Scientist: The target is plasmid stabilization protein from bacteria: MKFIIRSTARQDILNQFIYLIDQGVPNVASRFVDAVDETISRLTKQPNIGMPKKLKNPRLQGIRKWPVKGFEVVWIYYLVTKDALRVIRVLHGKRDINRILDSERD

The starting antibody Fv, numbered sequentially along its heavy (H:) and light (L:) chains: VH: DVQLVESGGGLVQPGGSRKLSCAASGFSFSNYGMHWVRQAPEKGLEWVAYINRKGDKKYYADTVKGRFTISRDNPKNTLFLQMTSLRSEDTAMYYCARLEIDPEVLQLPMDVWGAGTTVTVSS VL: DIQLTQSPASLAVSLGQRVTISCRASESLTLRNGAGLQWYQQKPGQPPKLLIYAASILQSGVPARFSGSGSGTDFSLNIHPVEEDDIAMYFCQQLWYIEATFGGGTKLEIK

Predicted structure:
Amino acid sequence: MKFIIRSTARQDILNQFIYLIDQGVPNVASRFVDAVDETISRLTKQPNIGMPKKLKNPRLQGIRKWPVKGFEVVWIYYLVTKDALRVIRVLHGKRDINRILDSERD
Amino acid sequence: DVQLVESGGGLVQPGGSRKLSCAASGFSFSNYGMHWVRQAPEKGLEWVAYINRKGDKKYYADTVKGRFTISRDNPKNTLFLQMTSLRSEDTAMYYCARLEIDPEVLQLPMDVWGAGTTVTVSS
Amino acid sequence: DIQLTQSPASLAVSLGQRVTISCRASESLTLRNGAGLQWYQQKPGQPPKLLIYAASILQSGVPARFSGSGSGTDFSLNIHPVEEDDIAMYFCQQLWYIEATFGGGTKLEIK
Repeated sequence: MKFIIRSTARQDILNQFIYLIDQGVPNVASRFVDAVDETISRLTKQPNIGMPKKLKNPRLQGIRKWPVKGFEVVWIYYLVTKDALRVIRVLHGKRDINRILDSERD
Repeated sequence: DVQLVESGGGLVQPGGSRKLSCAASGFSFSNYGMHWVRQAPEKGLEWVAYINRKGDKKYYADTVKGRFTISRDNPKNTLFLQMTSLRSEDTAMYYCARLEIDPEVLQLPMDVWGAGTTVTVSS
Repeated sequence: DIQLTQSPASLAVSLGQRVTISCRASESLTLRNGAGLQWYQQKPGQPPKLLIYAASILQSGVPARFSGSGSGTDFSLNIHPVEEDDIAMYFCQQLWYIEATFGGGTKLEIK
């Protein structure tokens, strides 16, 4: 199936990349981007392996989460539609995930 | 105009100290990590030090570790290199350079360099 | 720690000819989003100027007669046609680690 990365998820990926550069580990930053791409590729082939996440936000009913391979503190939050895998956010697990996603708009 | 201007070079005796400055203008200095790179006369380029945006991560070449300290003053848009225990092999042109991050390809060149300031360590 | 070996150390060519400068890395620099290798030009009495980043992406304002290629450990800078303005030193650089390294440089002269 095809995938769509929302602009907010693209910004999440960029912010994590910039954070890793700023920690002085550009090699790790590059591996993180590769790992996100590989994990999304896997999810397009097996979209139901992600864990369902219960939220109050009705716009995100059916959202699933799956960890980034090799960066398991970072999670991909995604919806599966008829035609595509939609990457909604890419968030560090220490953040207040429910608050972030319950306030999410399309 | 994006610009970096180094200052503080000059003649110094072995074992001496010197503090270099790099004044930034034309961009949001606090959003960029910064490098020092040096070039001995008629030699190649040698990386010296890096400091991240906040100034809480610092990295040094083995050749200067323990003798040089990189720092920044973000409100004043200024990067510093404090040099101590100077040796003749520290004689070089010292450049500051900005670390850019291309957000579309996620790559990081040193895209802007200053004109350099010369440090000469002579007995 | 990544070592970069440039060749040749110097060369002289006629105006209009093609120049190829090699950079070999001691470790692979290849990424999904390109390679962590840059090229810089340094004219006499001037600071280095970025020419190419990610092995092949031309910096804004750099003439199209400059190009970069390569992957893994083997990279090249090409200049065609060579113009008098191209008299300079050329350096490759990796920033795979924040502890950057530079190649030894290549001096280009016009016959």

Colleague: Every structure and outcome here is predicted, and nothing rests on measured binding.

Scientist: Claim: H:N52Y/H:L106F/H:L108A is predicted to bind better than the starting sequence. Agree or disagree?

Colleague: Disagree; it's predicted to bind far worse. In the parent sequence, H:N52 in CDR-H2 hydrogen-bonds to the backbone of target D22, while the CDR-H3 leucines cover target F17, I21, P26 and V33. The variant has no reliable pose. Alanine may leave that hydrophobic patch underfilled, but either new ring could also crowd the site.

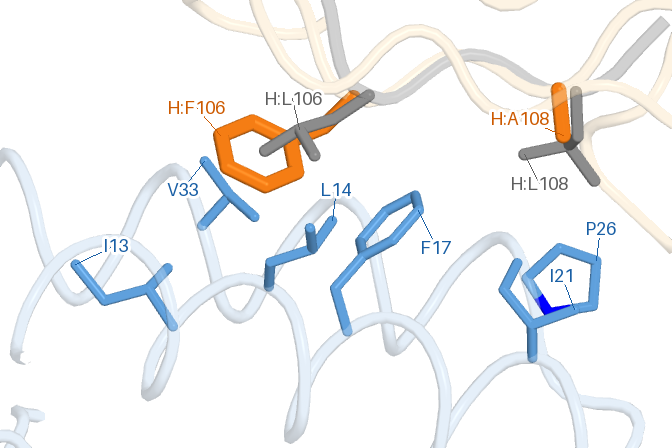
H:L106F and H:L108A near target F17, I21, P26 and V33, with old side chains gray, new ones orange and target residues blue. These views use one predicted model apiece and draw its polar contacts as dashes; the text follows the consensus of the predictions, so the two can differ.

Scientist: Is predicted binding worse or better with H:Y59E/H:L106F?

Colleague: Worse. H:F106 keeps target F17 and V33 and reaches I13 and L14, although H:I101 loses target I18. In CDR-H2, tyrosine 59 hydrogen-bonds to the target's Q23 backbone and lies against G24; glutamate makes no lasting contact. That loss may outweigh the phenylalanine's reach.

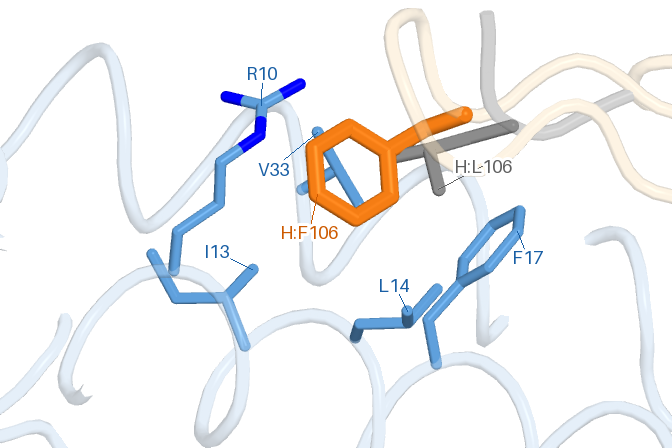
H:L106F among target I13, L14, F17 and V33.

Scientist: Up, down, or flat: how does H:N52T/H:R53T affect predicted binding?

Colleague: Sharply down. Both original residues hydrogen-bond to target D22, and H:R53 adds a salt bridge. Short, branched threonines may not reproduce that polar grip, though the variant's pose is too uncertain to tell.

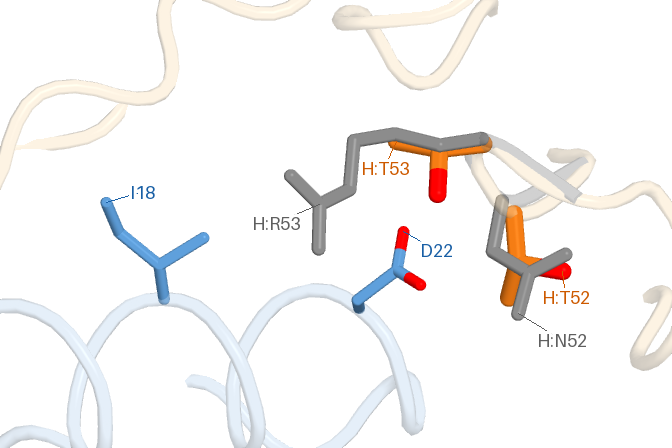
H:N52T/H:R53T laid onto the parent's pose, near target I18 and D22.

Scientist: Is predicted binding better after H:L99P/L:L95M, or not?

Colleague: Not. It's much worse, with no dependable pose. These leucines only graze target I21 and P26, respectively, so contacts explain little. Proline restricts the backbone and might distort the base of CDR-H3.

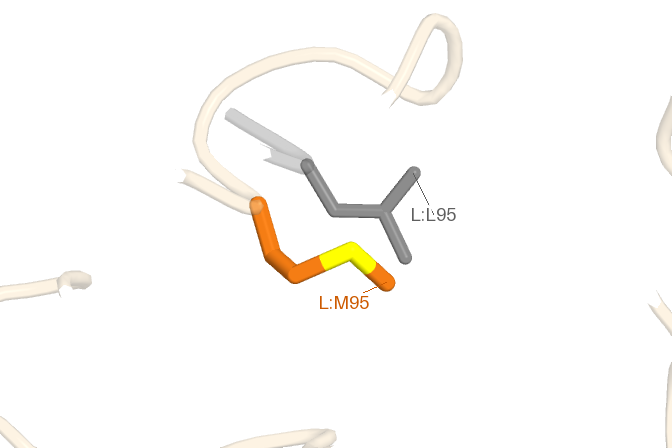
L:L95M, with no target residue near enough to draw.

Scientist: Claim: L:R32N/L:I98V improves predicted binding. Agree or disagree?

Colleague: Disagree; it falls steeply. L:R32 in CDR-L1 rests against target D37, and L:I98 in CDR-L3 against target G24 and P26. Both side chains get shorter, and a positive charge disappears beside an acidic patch. Either change could matter, but the variant cannot be placed reliably.

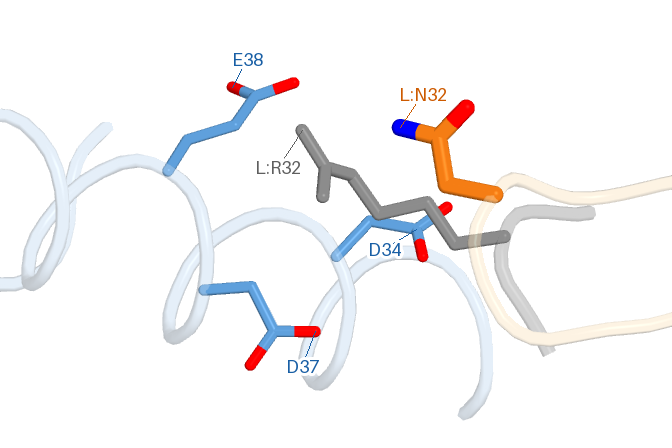
L:R32N near target D34, D37 and E38.

Scientist: Is modelled binding worse or better with L:R32E/L:L95N?

Colleague: Worse. L:E32 leaves target D37 and brings its negative charge close to target D34 and E38, where repulsion is likely. L:N95 stays peripheral, like the leucine. CDR-H2 shifts too: H:N52 and H:R53 lose hydrogen bonds to target D22, while H:Y59 gains bonds to the target backbone.

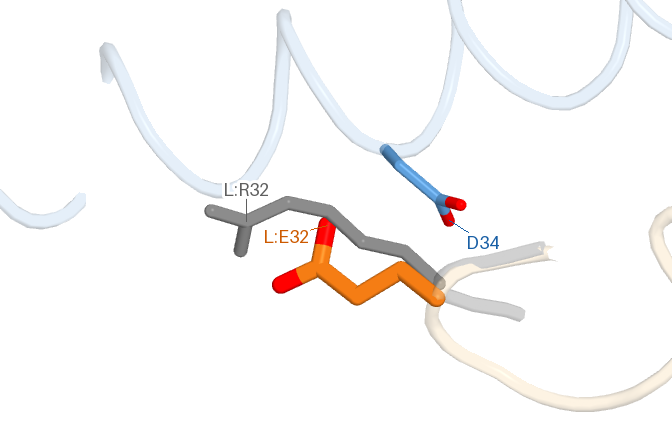
L:R32E beside target D34, with the old binder laid onto the new pose.

Scientist: Up, down, or flat for predicted binding with H:Y59D/H:L108T?

Colleague: Down, and the pose is uncertain. Again an acid replaces the tyrosine that meets target Q23 and G24. Threonine is also smaller and more polar than the leucine covering target F17, I21 and P26. Both seem poor matches, and their effects can't be separated.

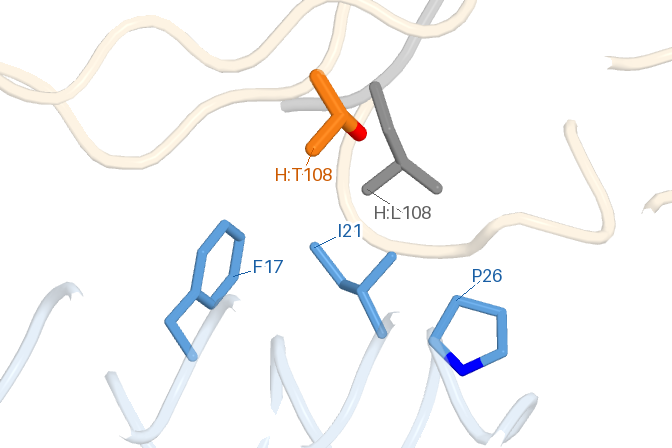
H:L108T near target F17, I21 and P26.

Scientist: Is predicted binding better after H:Y32H/L:L31F, or not?

Colleague: Better, yes, and this becomes the parent sequence. H:32 in CDR-H1 makes no consistent target contact either way. L:F31 sits against target S30, as leucine does, and neighbouring L:R32 gains a salt bridge to target D37. The ring may help position CDR-L1, though neither substitution can be credited alone.

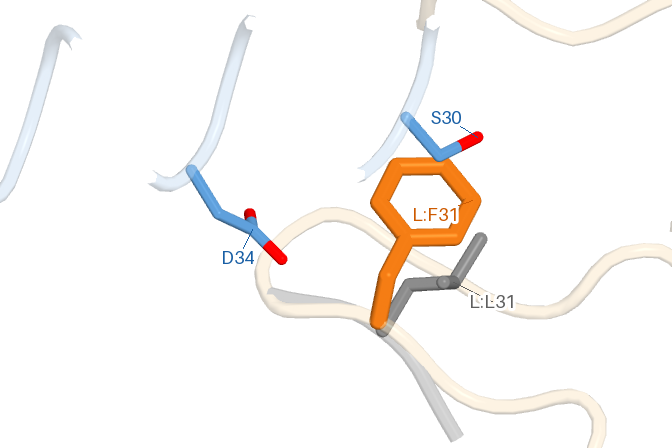
L:L31F near target S30 and D34.

Scientist: Claim: H:R53H/L:R32K/L:W96L is predicted to beat the new parent sequence. Agree or disagree?

Colleague: Disagree; it's expected to bind worse. H:H53 hydrogen-bonds to target D22 but lacks arginine's salt bridge. L:K32 pairs with both target D34 and D37. L:L96 in CDR-L3 keeps the backbone bond to target N27 but loses tryptophan's packing against N27 and S30. Contacts move both ways, leaving the cause unclear.

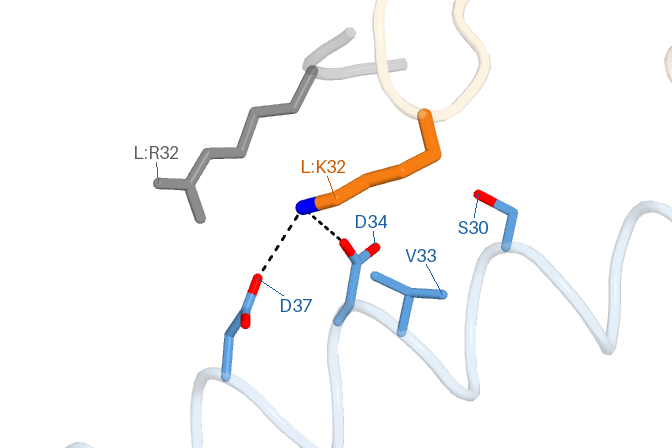
L:R32K near target S30, V33, D34 and D37, with the old binder laid onto the new pose.

Scientist: Is predicted binding worse or better with H:Y50R/H:N52T?

Colleague: Far worse, without a trustworthy pose. H:Y50 in CDR-H2 only brushes target I21, D22 and G24, but its ring may support the site. Threonine again replaces the asparagine bonded to the target's D22 backbone. Simply adding positive charge near that aspartate apparently isn't enough.

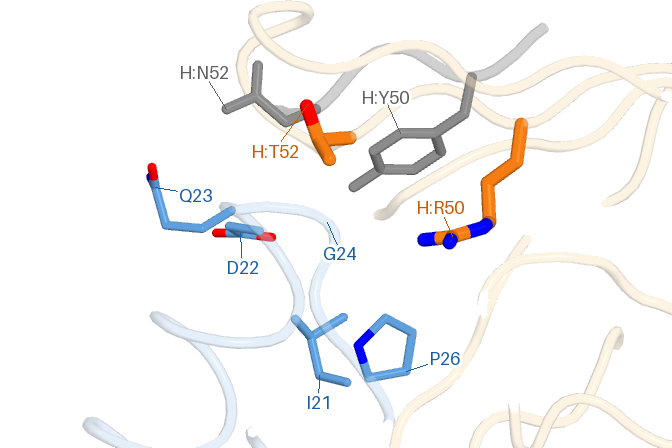
H:Y50R/H:N52T near target I21, D22, Q23 and G24.

Scientist: Up, down, or flat: what is predicted for binding with H:N52K/H:R53T?

Colleague: Down a long way, again with no convincing pose. This replaces the same pair that holds target D22, moving the positive charge to H:52. Lysine can't accept a hydrogen bond as asparagine's side chain can, and it may be too long here.

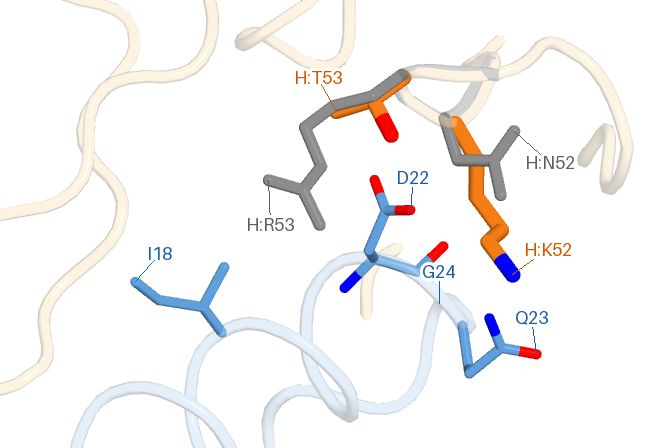
H:N52K/H:R53T laid onto the parent's pose, near target D22, Q23 and G24.

Scientist: Is computed binding better after H:R53S/H:L108F/L:W96K, or not?

Colleague: Better, yes, so all three carry forward. H:S53 keeps the backbone bond to target D22 and trades the salt bridge for a hydrogen bond. H:Y50 now bonds to the D22 backbone, while H:N52 switches to target Q23. H:F108 covers target I21 and P26, like leucine. L:K96 gives up tryptophan's contacts with target N27 and S30, and CDR-H3 loses some packing on target F17 and V33. The rearranged polar network may compensate; evidently neither the arginine nor the tryptophan is indispensable.

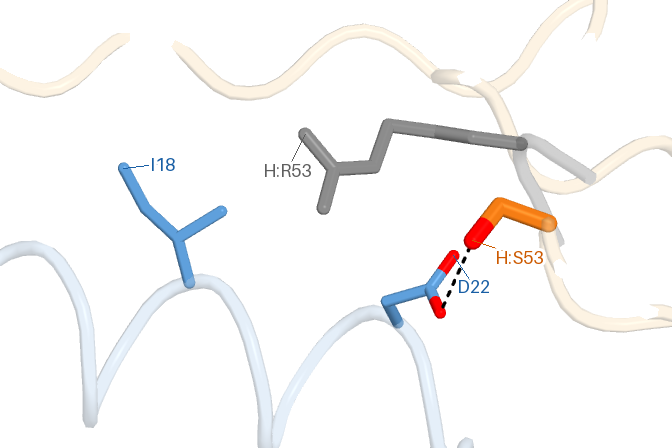
H:R53S near target I18 and D22.

Scientist: Claim: H:S53F/H:F108M raises predicted affinity. Agree or disagree?

Colleague: Disagree; it drops greatly, and the pose is unresolved. Phenylalanine has no hydroxyl to offer target D22 and needs much more room than serine. Methionine stays hydrophobic, but its flexible chain may sit less firmly on target I21 and P26.

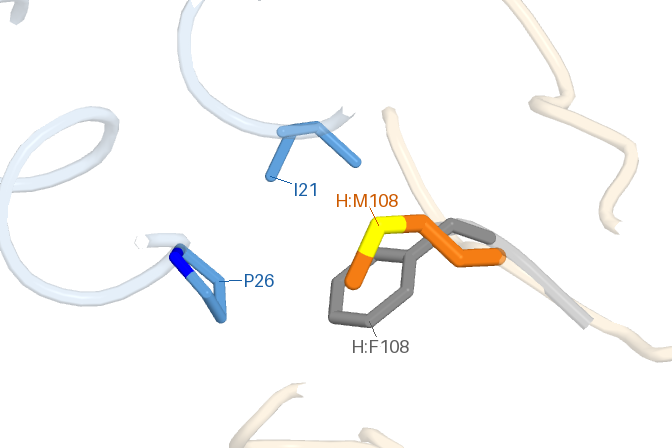
H:F108M laid onto the parent's pose, near target I21 and P26.

Scientist: Is expected binding worse or better with H:Y50G/L:R32H?

Colleague: Much worse. Glycine loses the tyrosine's packing and hydrogen bond at target D22. In this parent sequence, L:R32 spans target F17, S30 and V33 and forms a salt bridge with D34. Histidine still meets S30 and V33, but loses F17 and only hydrogen-bonds to D34. Both parts of the site probably suffer.

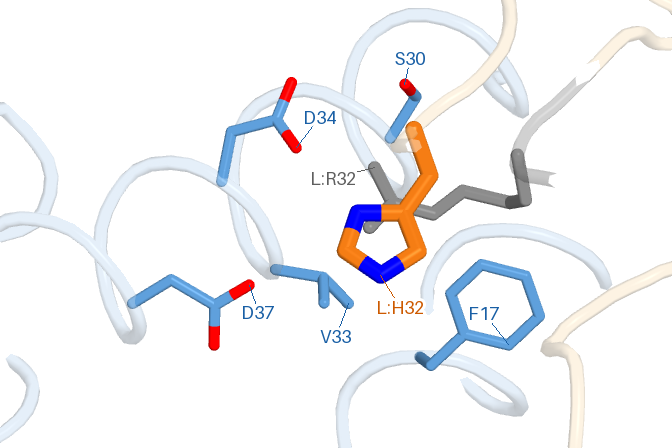
L:R32H among target F17, S30, V33, D34 and D37.

Scientist: Up, down, or flat for modelled binding with H:G33N/H:K57Y/L:K96Y?

Colleague: Far down. L:Y96 regains target N27, H:Y57 lies against target Q23 as lysine does, and H:N33 in CDR-H1 just skims target I21 and D22. However, H:Y50 loses its packing on D22, H:S53 its backbone bond to D22, and H:N52 trades Q23 for the D22 backbone. Replacing glycine might disturb that network, but the contacts don't explain so large a fall.

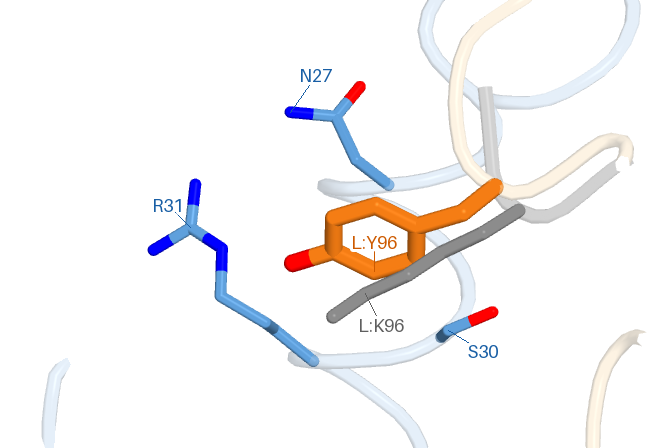
L:K96Y near target N27, S30 and R31, with the old binder laid onto the new pose.

Scientist: Is predicted binding better after H:F108I/H:P109R, or not?

Colleague: Better, yes, and both are kept. H:I108 covers target I21 and P26 as phenylalanine does, and H:109 has no stable target contact before or after. H:I101 regains target F17, H:L106 regains target V33, and H:Y50 reaches target G24, although L:R32 loses some hydrogen bonding to target S30. A smaller side chain, or removing proline, may let CDR-H3 settle more snugly.

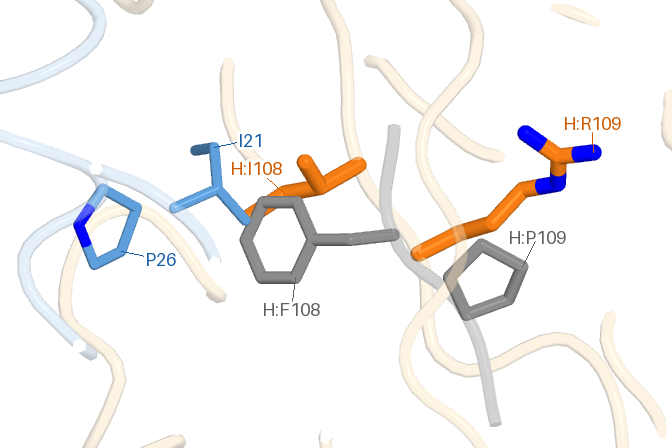
H:F108I/H:P109R near target I21 and P26.

Scientist: Which design is best overall?

Colleague: That one, predicted to bind far better than the start and with a confidently modelled interface. Relative to the start, it carries H:Y32H/H:R53S/H:L108I/H:P109R/L:L31F/L:W96K.

Its sequence: VH: DVQLVESGGGLVQPGGSRKLSCAASGFSFSNHGMHWVRQAPEKGLEWVAYINSKGDKKYYADTVKGRFTISRDNPKNTLFLQMTSLRSEDTAMYYCARLEIDPEVLQIRMDVWGAGTTVTVSS VL: DIQLTQSPASLAVSLGQRVTISCRASESLTFRNGAGLQWYQQKPGQPPKLLIYAASILQSGVPARFSGSGSGTDFSLNIHPVEEDDIAMYFCQQLKYIEATFGGGTKLEIK

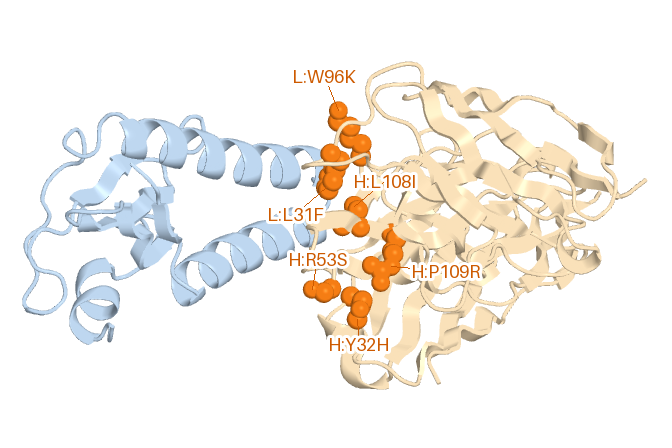
The final complex, with the target pale blue, the binder pale orange and side chains that differ from the start as orange spheres.

Scientist: What does this target want from a binder?

Colleague: Substitutions always come in groups here, so single-position preferences are inferences. The predictions favor hydrophobic side chains over target L14, F17, I18, I21, P26 and V33, supplied by H:I101, H:P103, H:L106 and H:I108, with L:F31 and L:I98 alongside. At H:108, leucine, phenylalanine and isoleucine all serve, whereas variants with alanine, threonine or methionine fall behind.

Around target D22, Q23 and G24, they favor hydrogen-bonding partners: tyrosines at H:50 and H:59, asparagine at H:52 and serine at H:53. Target N27 meets L:Y97 and the backbone of L:K96, while acidic D34 and D37 suit the long, positive arginine at L:32.

They argue against acids at H:59 or L:32, replacing H:Y50, H:N52 or L:R32, a bulky hydrophobe at H:53, and proline at H:99.